# Substitutions in a minibinder against a class II aldolase/adducin family protein

The target is a class II aldolase/adducin family protein from Eubacteriales.

Target sequence: MFEEIRNQVLEQARLAETLGLCQSGGGNFSMIDRESGMVCMTPHDTDRFQMSWRDVLVTDLEGNVLEKGPGLKPTSEIEIHLAVYRAREDILAVAHTHAPYTSVFAGLSMEVKPVLTEAMTYYGRAPLAPFGTPSTPQLAENIVKTLGEKGVAAVMEKHGLITASPFGIWDAVRKNLYVEETAKAYFRMIQLVGIEHVPSIDMDELDRMTEMLGIR

Starting minibinder sequence: MPPITAFTASELIFSFRNARDLSPGTFEFLKGYYEDYLRAHGGDTSDKRQELKRLFAAYERRFKEAHA

This is the structural model for those sequences.
């Protein structure tokens, strides 16, 4: 069931790993079919280049597994994905990664400052979601609260990065990459001039630009 | 602005079939992606291209009704 969706999830999980977003094989990727309410998600601890689309799990919004590859398990972070889909009917895909540069800021409990205007037109803001113990309801609640009604990206304190898309997994992965490229630029700016001297767009100014131009 | 890689017909079919966000911003994004697909695949007459055209028309009608 859901062969096309499961193939798209697998293809984009492979792309994210090739692009360097999946430090040490970390990360998990999903798409939802809103007609059925079924979620297609990458399994726990599996080499994405050795799996087929049949190894991508199918679950409901309550986490019941309907179809999976032999011996495969749901990601330990399944609830992060499901909570987003339950809270945001407009979201069709979720990408969670341990993107290297973004993870520096996650570890420092810092957001990635808005230093590249064009990249931010794709995701808007990536606020810091407060720490929650992995695999607990609190982590999922913190992420949903941080994303709010319109957010599509959050830096996960002490953890990594989550992005969401109203379009599909290709866009969730693209948004993940744009946050990471912004984090990389910000990291390099800090190295060149020191953190206290990095100029950035005023958050009120960014809000005005977003309202005037829309987020793409 | 870097060039946007055109999405495939299958990707856009998924997006239009599942779209629940009828905000003007999302509409303009999806419309733009559909137009980019048309430019990249101008000679395509496949069943997927025809299905995508029907799905866009249906999405556009839903958008217009929501903002009437």

All structures and binding outcomes here are computed predictions, not measurements.

## 1. Thr5 to Leu

Problem: Does changing the binder's Thr5 to Leu weaken binding relative to the starting design?

Solution: No, predicted binding is stronger. Position 5 lies in the binder's opening loop, where neither threonine nor the more hydrophobic leucine keeps a steady hold on the target, so the contacts do not explain the gain. This variant becomes the best design so far.

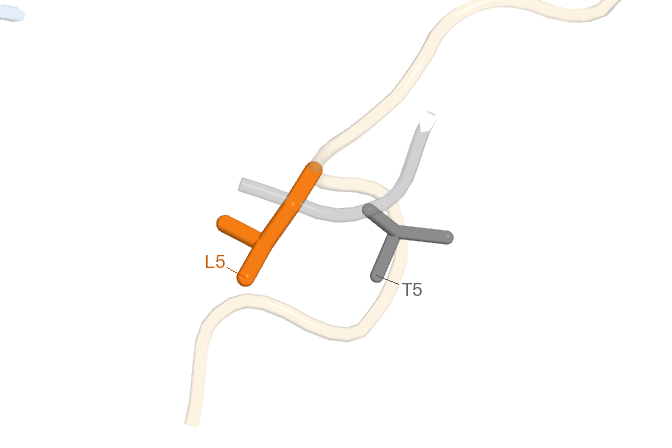
Thr5 to Leu, with the old side chain gray and the new one orange; target residues, blue in the close-ups, are too distant to appear here. Here and below, any dashes link polar atoms that lie close in one sampled model; some don't hold up in repeat predictions, and the text doesn't count them.

## 2. Arg20 to Lys

Problem: In which direction does Arg20 to Lys shift the binder's affinity?

Solution: Downward; predicted affinity drops sharply, so Arg20 stays. This loop arginine rests against the target's Arg34 and Glu89, whereas the lysine variant cannot be placed reliably on the target. Lysine keeps the positive charge, which suggests that arginine's reach or flat guanidinium group matters here.

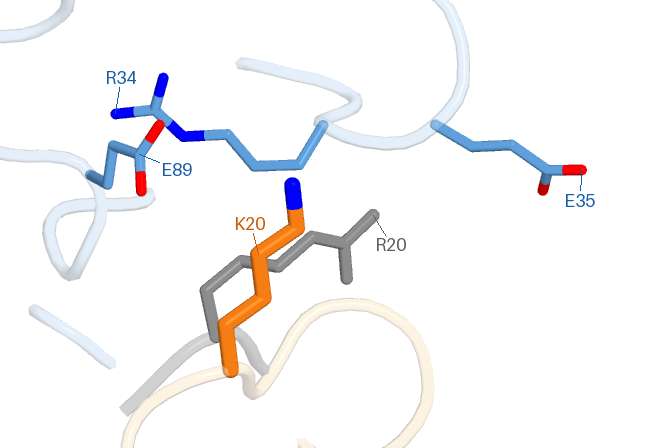
Arg20 to Lys, beside the target's Arg34, Glu35 and Glu89.

## 3. Phe7 to His

Problem: If the best design so far acquires Phe7 to His, which way does binding move?

Solution: Probably nowhere; predicted binding is about the same, and Phe7 stays. From the opening loop, phenylalanine touches the target's Phe167 and Trp170, while histidine keeps only Trp170. That tryptophan also gains contact with the binder's Tyr33 and loses it with the binder's Phe14. A smaller, more polar ring appears tolerable here.

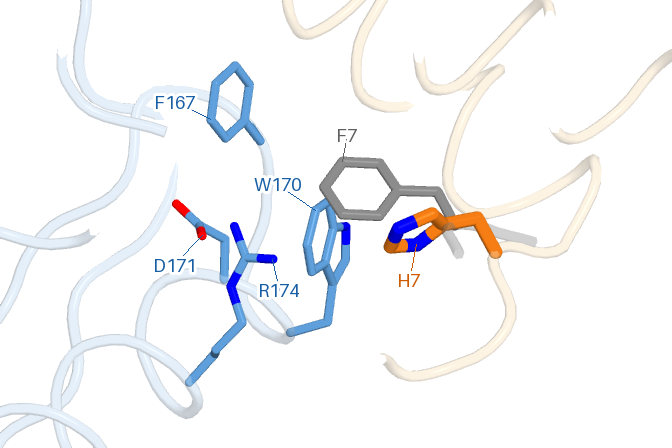
Phe7 to His, with the target's Phe167, Trp170, Asp171 and Arg174.

## 4. Phe14 to Met

Problem: Is the binder's Phe14 to Met substitution affinity-enhancing, affinity-reducing or neutral?

Solution: Strongly affinity-reducing in the prediction, so Phe14 is retained. From the binder's first helix, its ring nestles among the target's Ile5, Met31, Ile32, Leu92, Phe167, Gly168 and Trp170. With methionine, no dependable binding arrangement emerges. Methionine is hydrophobic too, but slender and flexible, so this largely nonpolar pocket probably needs the breadth and rigidity of a ring.

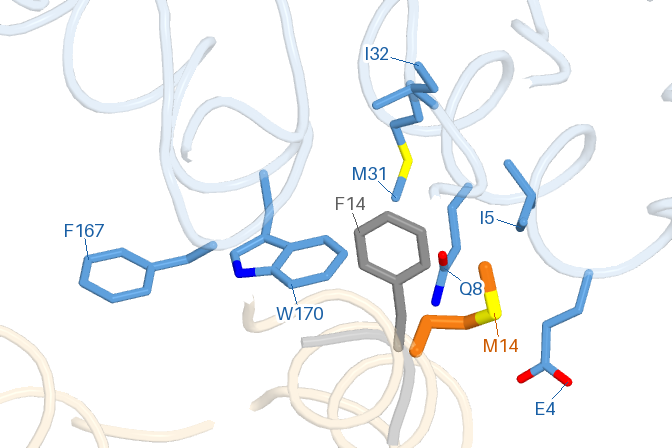
Phe14 to Met, overlaid on the earlier design's pose, amid target residues including Ile5, Met31, Ile32, Phe167 and Trp170.

## 5. Ser10 to Lys and Tyr33 to Phe

Problem: Do Ser10 to Lys and Tyr33 to Phe together make this a weaker binder?

Solution: Yes, it is predicted to be far weaker, and neither is kept. In the binder's first helix, Ser10 hydrogen-bonds to the target's Glu4. In its second, Tyr33 lies against the target's Phe167 and hydrogen-bonds to the target's Arg174. The variant's placement is uncertain. Both substitutions remove a hydroxyl, and lysine adds bulk and charge, but the loss cannot be assigned to either one.

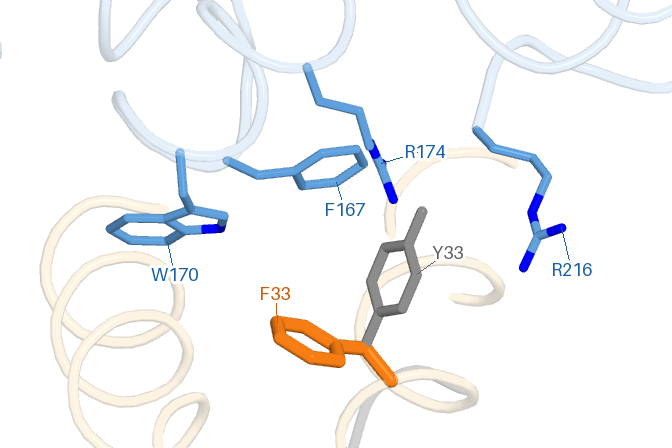
Tyr33 to Phe, overlaid on the earlier design's pose, with the target's Phe167, Trp170, Arg174 and Arg216.

## 6. Ser15 to Ala

Problem: Which way would you expect Ser15 to Ala to shift the binder's affinity?

Solution: Steeply downward, according to the prediction, so Ser15 remains. This first-helix serine touches the target's Phe167 and hydrogen-bonds to its backbone. The alanine variant yields no trustworthy complex. Since alanine lacks only the hydroxyl, that bond to the target's loop is probably an important anchor.

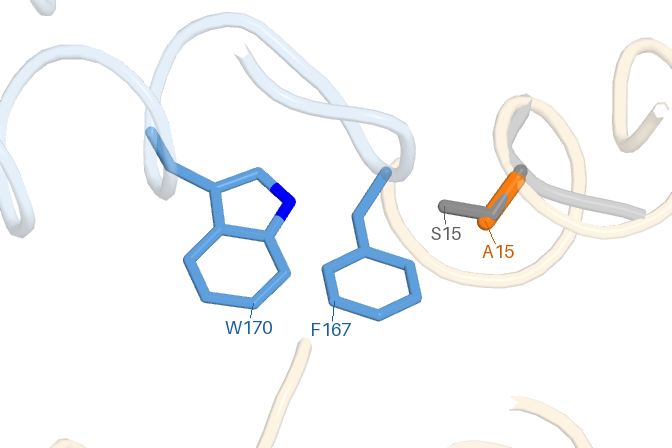
Ser15 to Ala, near the target's Phe167 and Trp170.

## 7. Ala19 to Val

Problem: Suppose the best design so far takes on Ala19 to Val: where does binding go?

Solution: Downward, as modelled, and Ala19 is kept. This loop alanine only grazes the target's Leu92. Valine brushes the target's Pro166 as well, without packing firmly against either. Its branched side chain may suit the loop poorly, though such light contacts do not settle the cause.

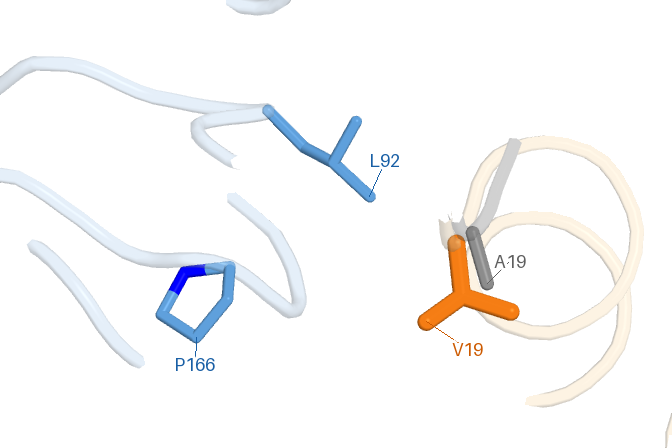
Ala19 to Val, beside the target's Leu92 and Pro166.

## 8. Arg20 to Tyr

Problem: How would you classify the binder's Arg20 to Tyr substitution: affinity-enhancing, affinity-reducing or neutral?

Solution: Affinity-reducing, by a large computed margin, so Arg20 stays. Arginine lies along the target's Arg34 and Glu89, but with tyrosine the binder finds no convincing position. Neither an aromatic ring nor lysine's charge replaces arginine, suggesting that the site favors its combination of length, flatness and charge.

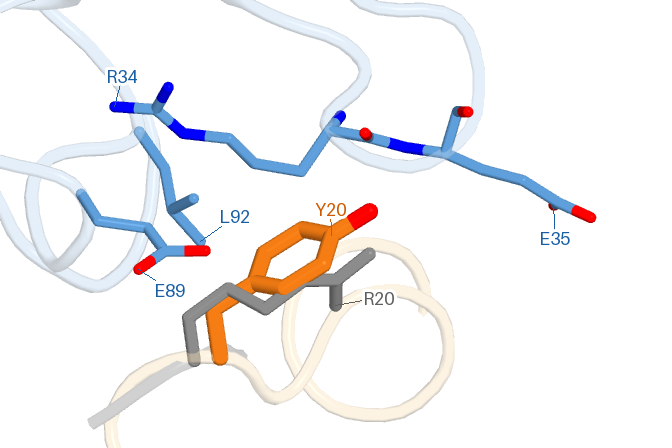
Arg20 to Tyr, overlaid on the earlier design's pose, with the target's Arg34, Glu35, Glu89 and Leu92.

## 9. Tyr33 to Val

Problem: Would Tyr33 to Val loosen the binder's hold on the target?

Solution: Yes, predicted binding is much weaker, and the substitution is set aside. Tyrosine meets the target's Phe167 and hydrogen-bonds to the target's Arg174, while the valine variant has no well-defined pose. Valine is short and cannot form that bond, so the design as it stands seems to depend on tyrosine's reach, its hydroxyl or both.

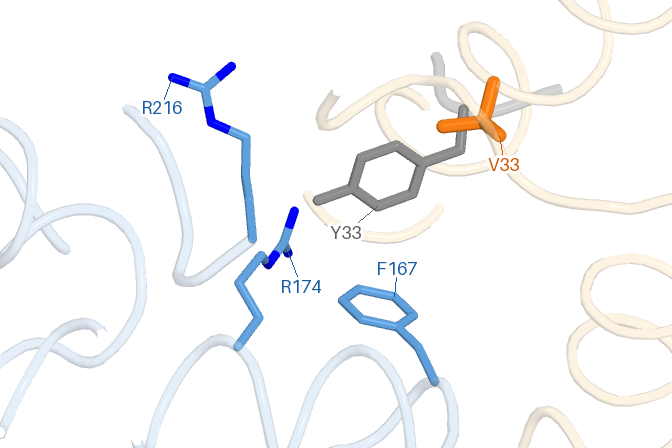
Tyr33 to Val, with the target's Phe167, Arg174 and Arg216.

## 10. Phe7 to Pro and Thr26 to Ala

Problem: In which direction do Phe7 to Pro and Thr26 to Ala together move the binder's affinity?

Solution: Upward; predicted affinity rises greatly, and both are carried forward. In the opening loop, proline keeps phenylalanine's contact with the target's Trp170 but gives up the target's Phe167. In the second helix, alanine touches that same Phe167, as threonine does.

The binder also shifts on the target. Its Leu5 reaches the target's Leu177, and the target's Gln8 gains a backbone hydrogen bond with binder Ser10 and contact with binder Glu11. In exchange, Ser10 loses its bond to the target's Glu4, and binder Phe14 parts from the target's Ile32 and Trp170. A stiffer loop and a smaller helix residue may allow a better fit, but neither substitution can be credited alone.

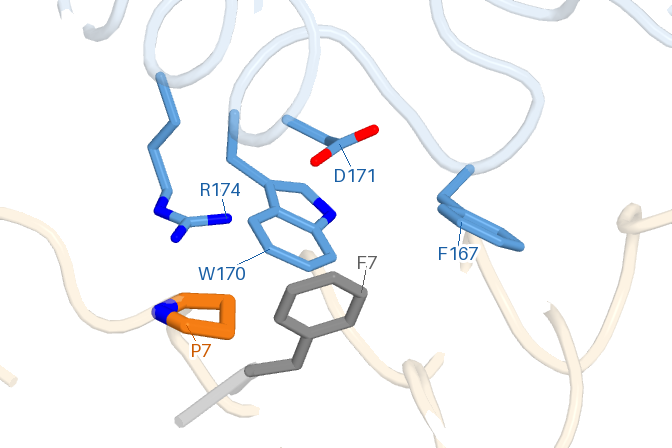
Phe7 to Pro, with the target's Phe167, Trp170, Asp171 and Arg174.

## 11. Tyr33 to Val alongside Pro7 and Ala26

Problem: If the best design so far, now carrying Pro7 and Ala26, acquires Tyr33 to Val, which way does binding move?

Solution: Upward, in the prediction, and Val33 is adopted. In the shifted pose, tyrosine contacts the target's Trp170 and Arg174, hydrogen-bonding to the latter. Valine keeps only Trp170, which now also meets the binder's Met1 and Phe29. Binder Leu5 gains the target's Tyr178, while Phe29 leaves the target's Asp171.

The smaller side chain plausibly lets nonpolar neighbors gather around the tryptophan. The same substitution is very costly in variant 9, so its value appears to depend on the surrounding residues and the pose.

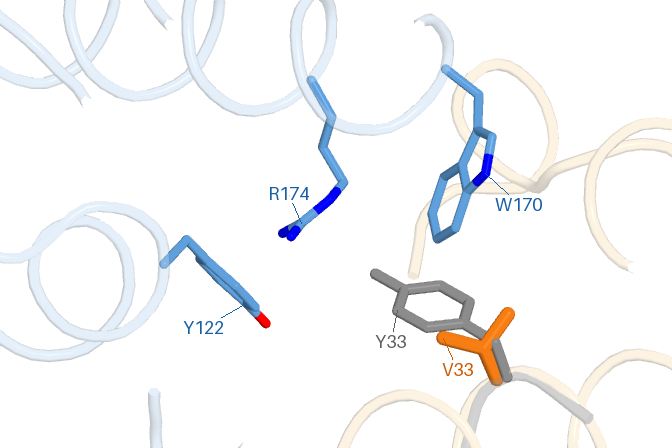
Tyr33 to Val, with the target's Tyr122, Trp170 and Arg174.

## 12. Leu5 to Gly and Glu11 to Ser

Problem: Is pairing Leu5 to Gly with Glu11 to Ser in the binder affinity-enhancing, affinity-reducing or neutral?

Solution: Affinity-reducing, as computed, so neither is kept. Leucine rests on the target's Leu177 and Tyr178, whereas glycine only skims the target's Leu15 and Trp170. Glutamate, in the first helix, lies against the target's Gln8 and Trp170 and hydrogen-bonds to its Gln12. Serine loses the bond and scarcely reaches the others. Among other rearrangements, binder Met1 leaves the target's Trp170 and Arg174. Shortening either side chain could account for the decline.

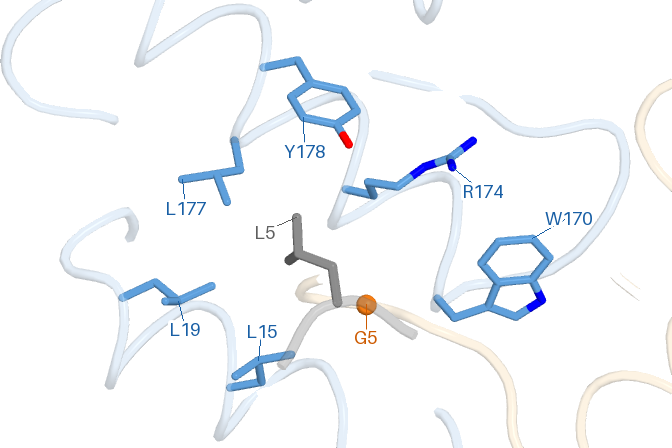
Leu5 to Gly, with target residues including Leu15, Trp170, Leu177 and Tyr178.

## 13. Glu11 to Leu

Problem: Does Glu11 to Leu, on its own, make a weaker binder?

Solution: Yes, modelled binding is weaker, and Glu11 stays. Leucine preserves contact with the target's Gln8 and Trp170 but cannot hydrogen-bond to its Gln12. Binder Ser15 also loses its packing against the target's Phe167. The target's Glu4 gains a hydrogen bond from binder Ser10 and a salt bridge from binder Lys48, apparently without compensating. Position 11 seems to need a polar tip as well as length.

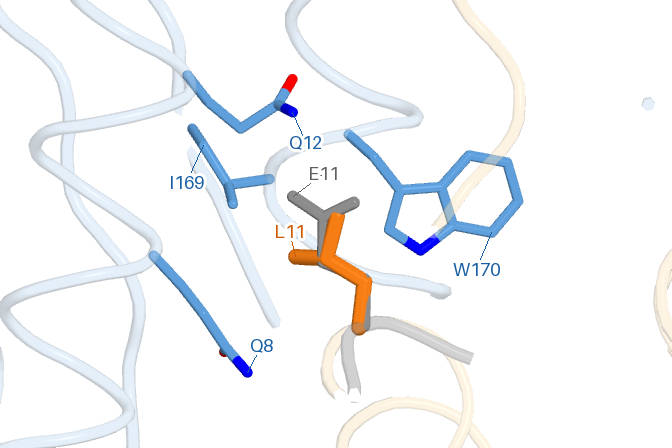
Glu11 to Leu, with the target's Gln8, Gln12, Ile169 and Trp170.

## 14. Pro7 to Leu

Problem: Which way does Pro7 to Leu push the binder's affinity?

Solution: Downward; affinity is expected to fall, so Pro7 remains. Both residues touch the target's Trp170, but with leucine the binder repositions. Its Met1 loses the target's Trp170 and Arg174, and its Ile4 loses the target's Leu15. Meanwhile its Phe14 regains the target's Ile32, and its Asn18 hydrogen-bonds to the backbone of the target's Arg34. Proline's constrained backbone may help hold the opening loop against the target.

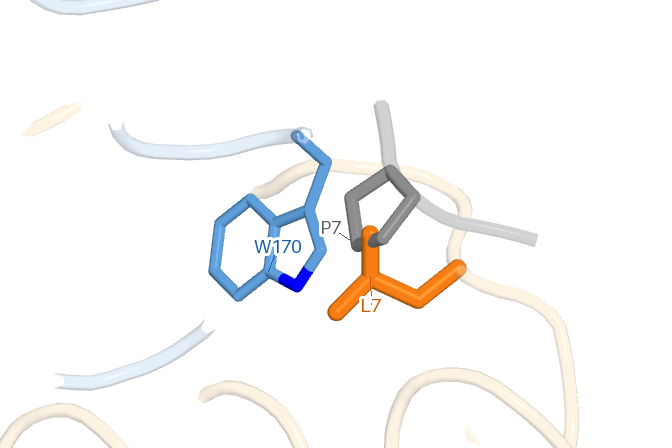
Pro7 to Leu, beside the target's Trp170.

## 15. Glu11 to Thr and Leu30 to Phe

Problem: Imagine Glu11 to Thr and Leu30 to Phe in the best design so far: where does binding go?

Solution: Far downward in the prediction, and neither is retained. Threonine keeps the target's Trp170 but loses glutamate's contacts with the target's Gln8 and Gln12. In the second helix, leucine spans the target's Phe167 and Trp170, while phenylalanine meets only Phe167. The binder's Leu5, Phe14 and Ser15 also give up some packing, although other contacts form. The missing Gln12 bond fits the other losses at position 11, but the bulkier ring at position 30 may contribute too.

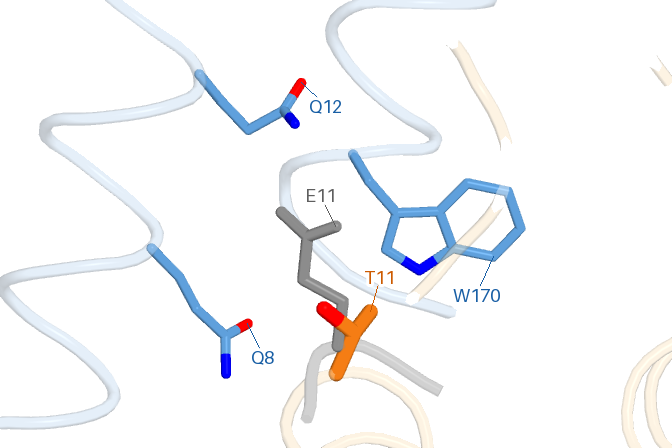
Glu11 to Thr, with the target's Gln8, Gln12 and Trp170.

## 16. Leu55 to Ala

Problem: Does the binder's Leu55 to Ala substitution count as affinity-enhancing, affinity-reducing or neutral?

Solution: It is predicted to be affinity-enhancing, and Ala55 is kept. The substitution trims a hydrophobic side chain in the binder's third helix. Neither residue has lasting contact with the target, so the interface offers no direct explanation.

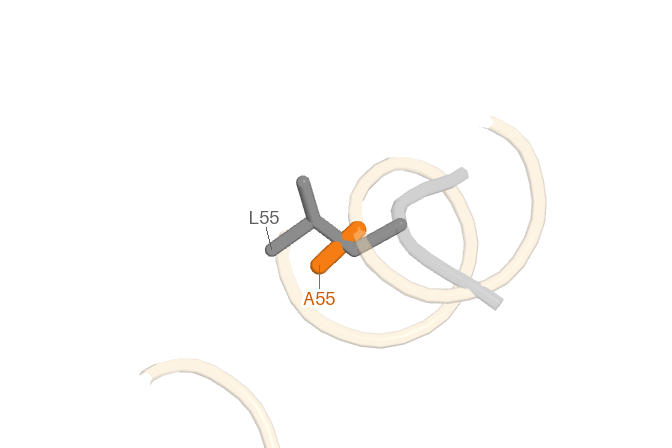
Leu55 to Ala, with no target residue near enough to be drawn.

## The resulting design and what the target favors

The best design overall carries Thr5 to Leu, Phe7 to Pro, Thr26 to Ala, Tyr33 to Val and Leu55 to Ala. Its predicted binding is far better than that of the starting design, and its interface is modelled with confidence.

Final sequence: MPPILAPTASELIFSFRNARDLSPGAFEFLKGVYEDYLRAHGGDTSDKRQELKRAFAAYERRFKEAHA

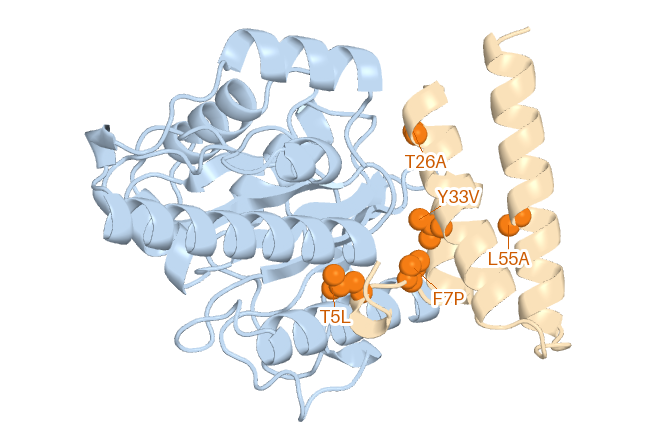
The whole final complex, with the target pale blue, the binder pale orange and the side chains that differ from the start as orange spheres.

The predictions favor an aromatic anchor, binder Phe14, among the target's Ile5, Met31, Leu92 and Gly168. They also favor particular polar side chains on the binder: Ser15 to bond to the backbone of the target's Phe167, Glu11 to reach the target's Gln12, and Arg20 to lie against the target's Arg34 despite their like charges.

Around the target's Phe167 and Trp170, the preferred surface is mostly nonpolar, supplied by the binder's Met1, Pro7, Ala26, Phe29, Leu30 and Val33. Binder Leu5 extends that surface to the target's Leu177 and Tyr178. Valine at binder position 33 is favored only with Pro7 and Ala26 present, and Ala55 helps for reasons the contacts do not reveal.

The predictions argue against replacing the binder's Phe14, Ser15 or Arg20 even with similar residues, removing the carboxylate of Glu11, enlarging Ala19 to valine, or exchanging Pro7 for leucine.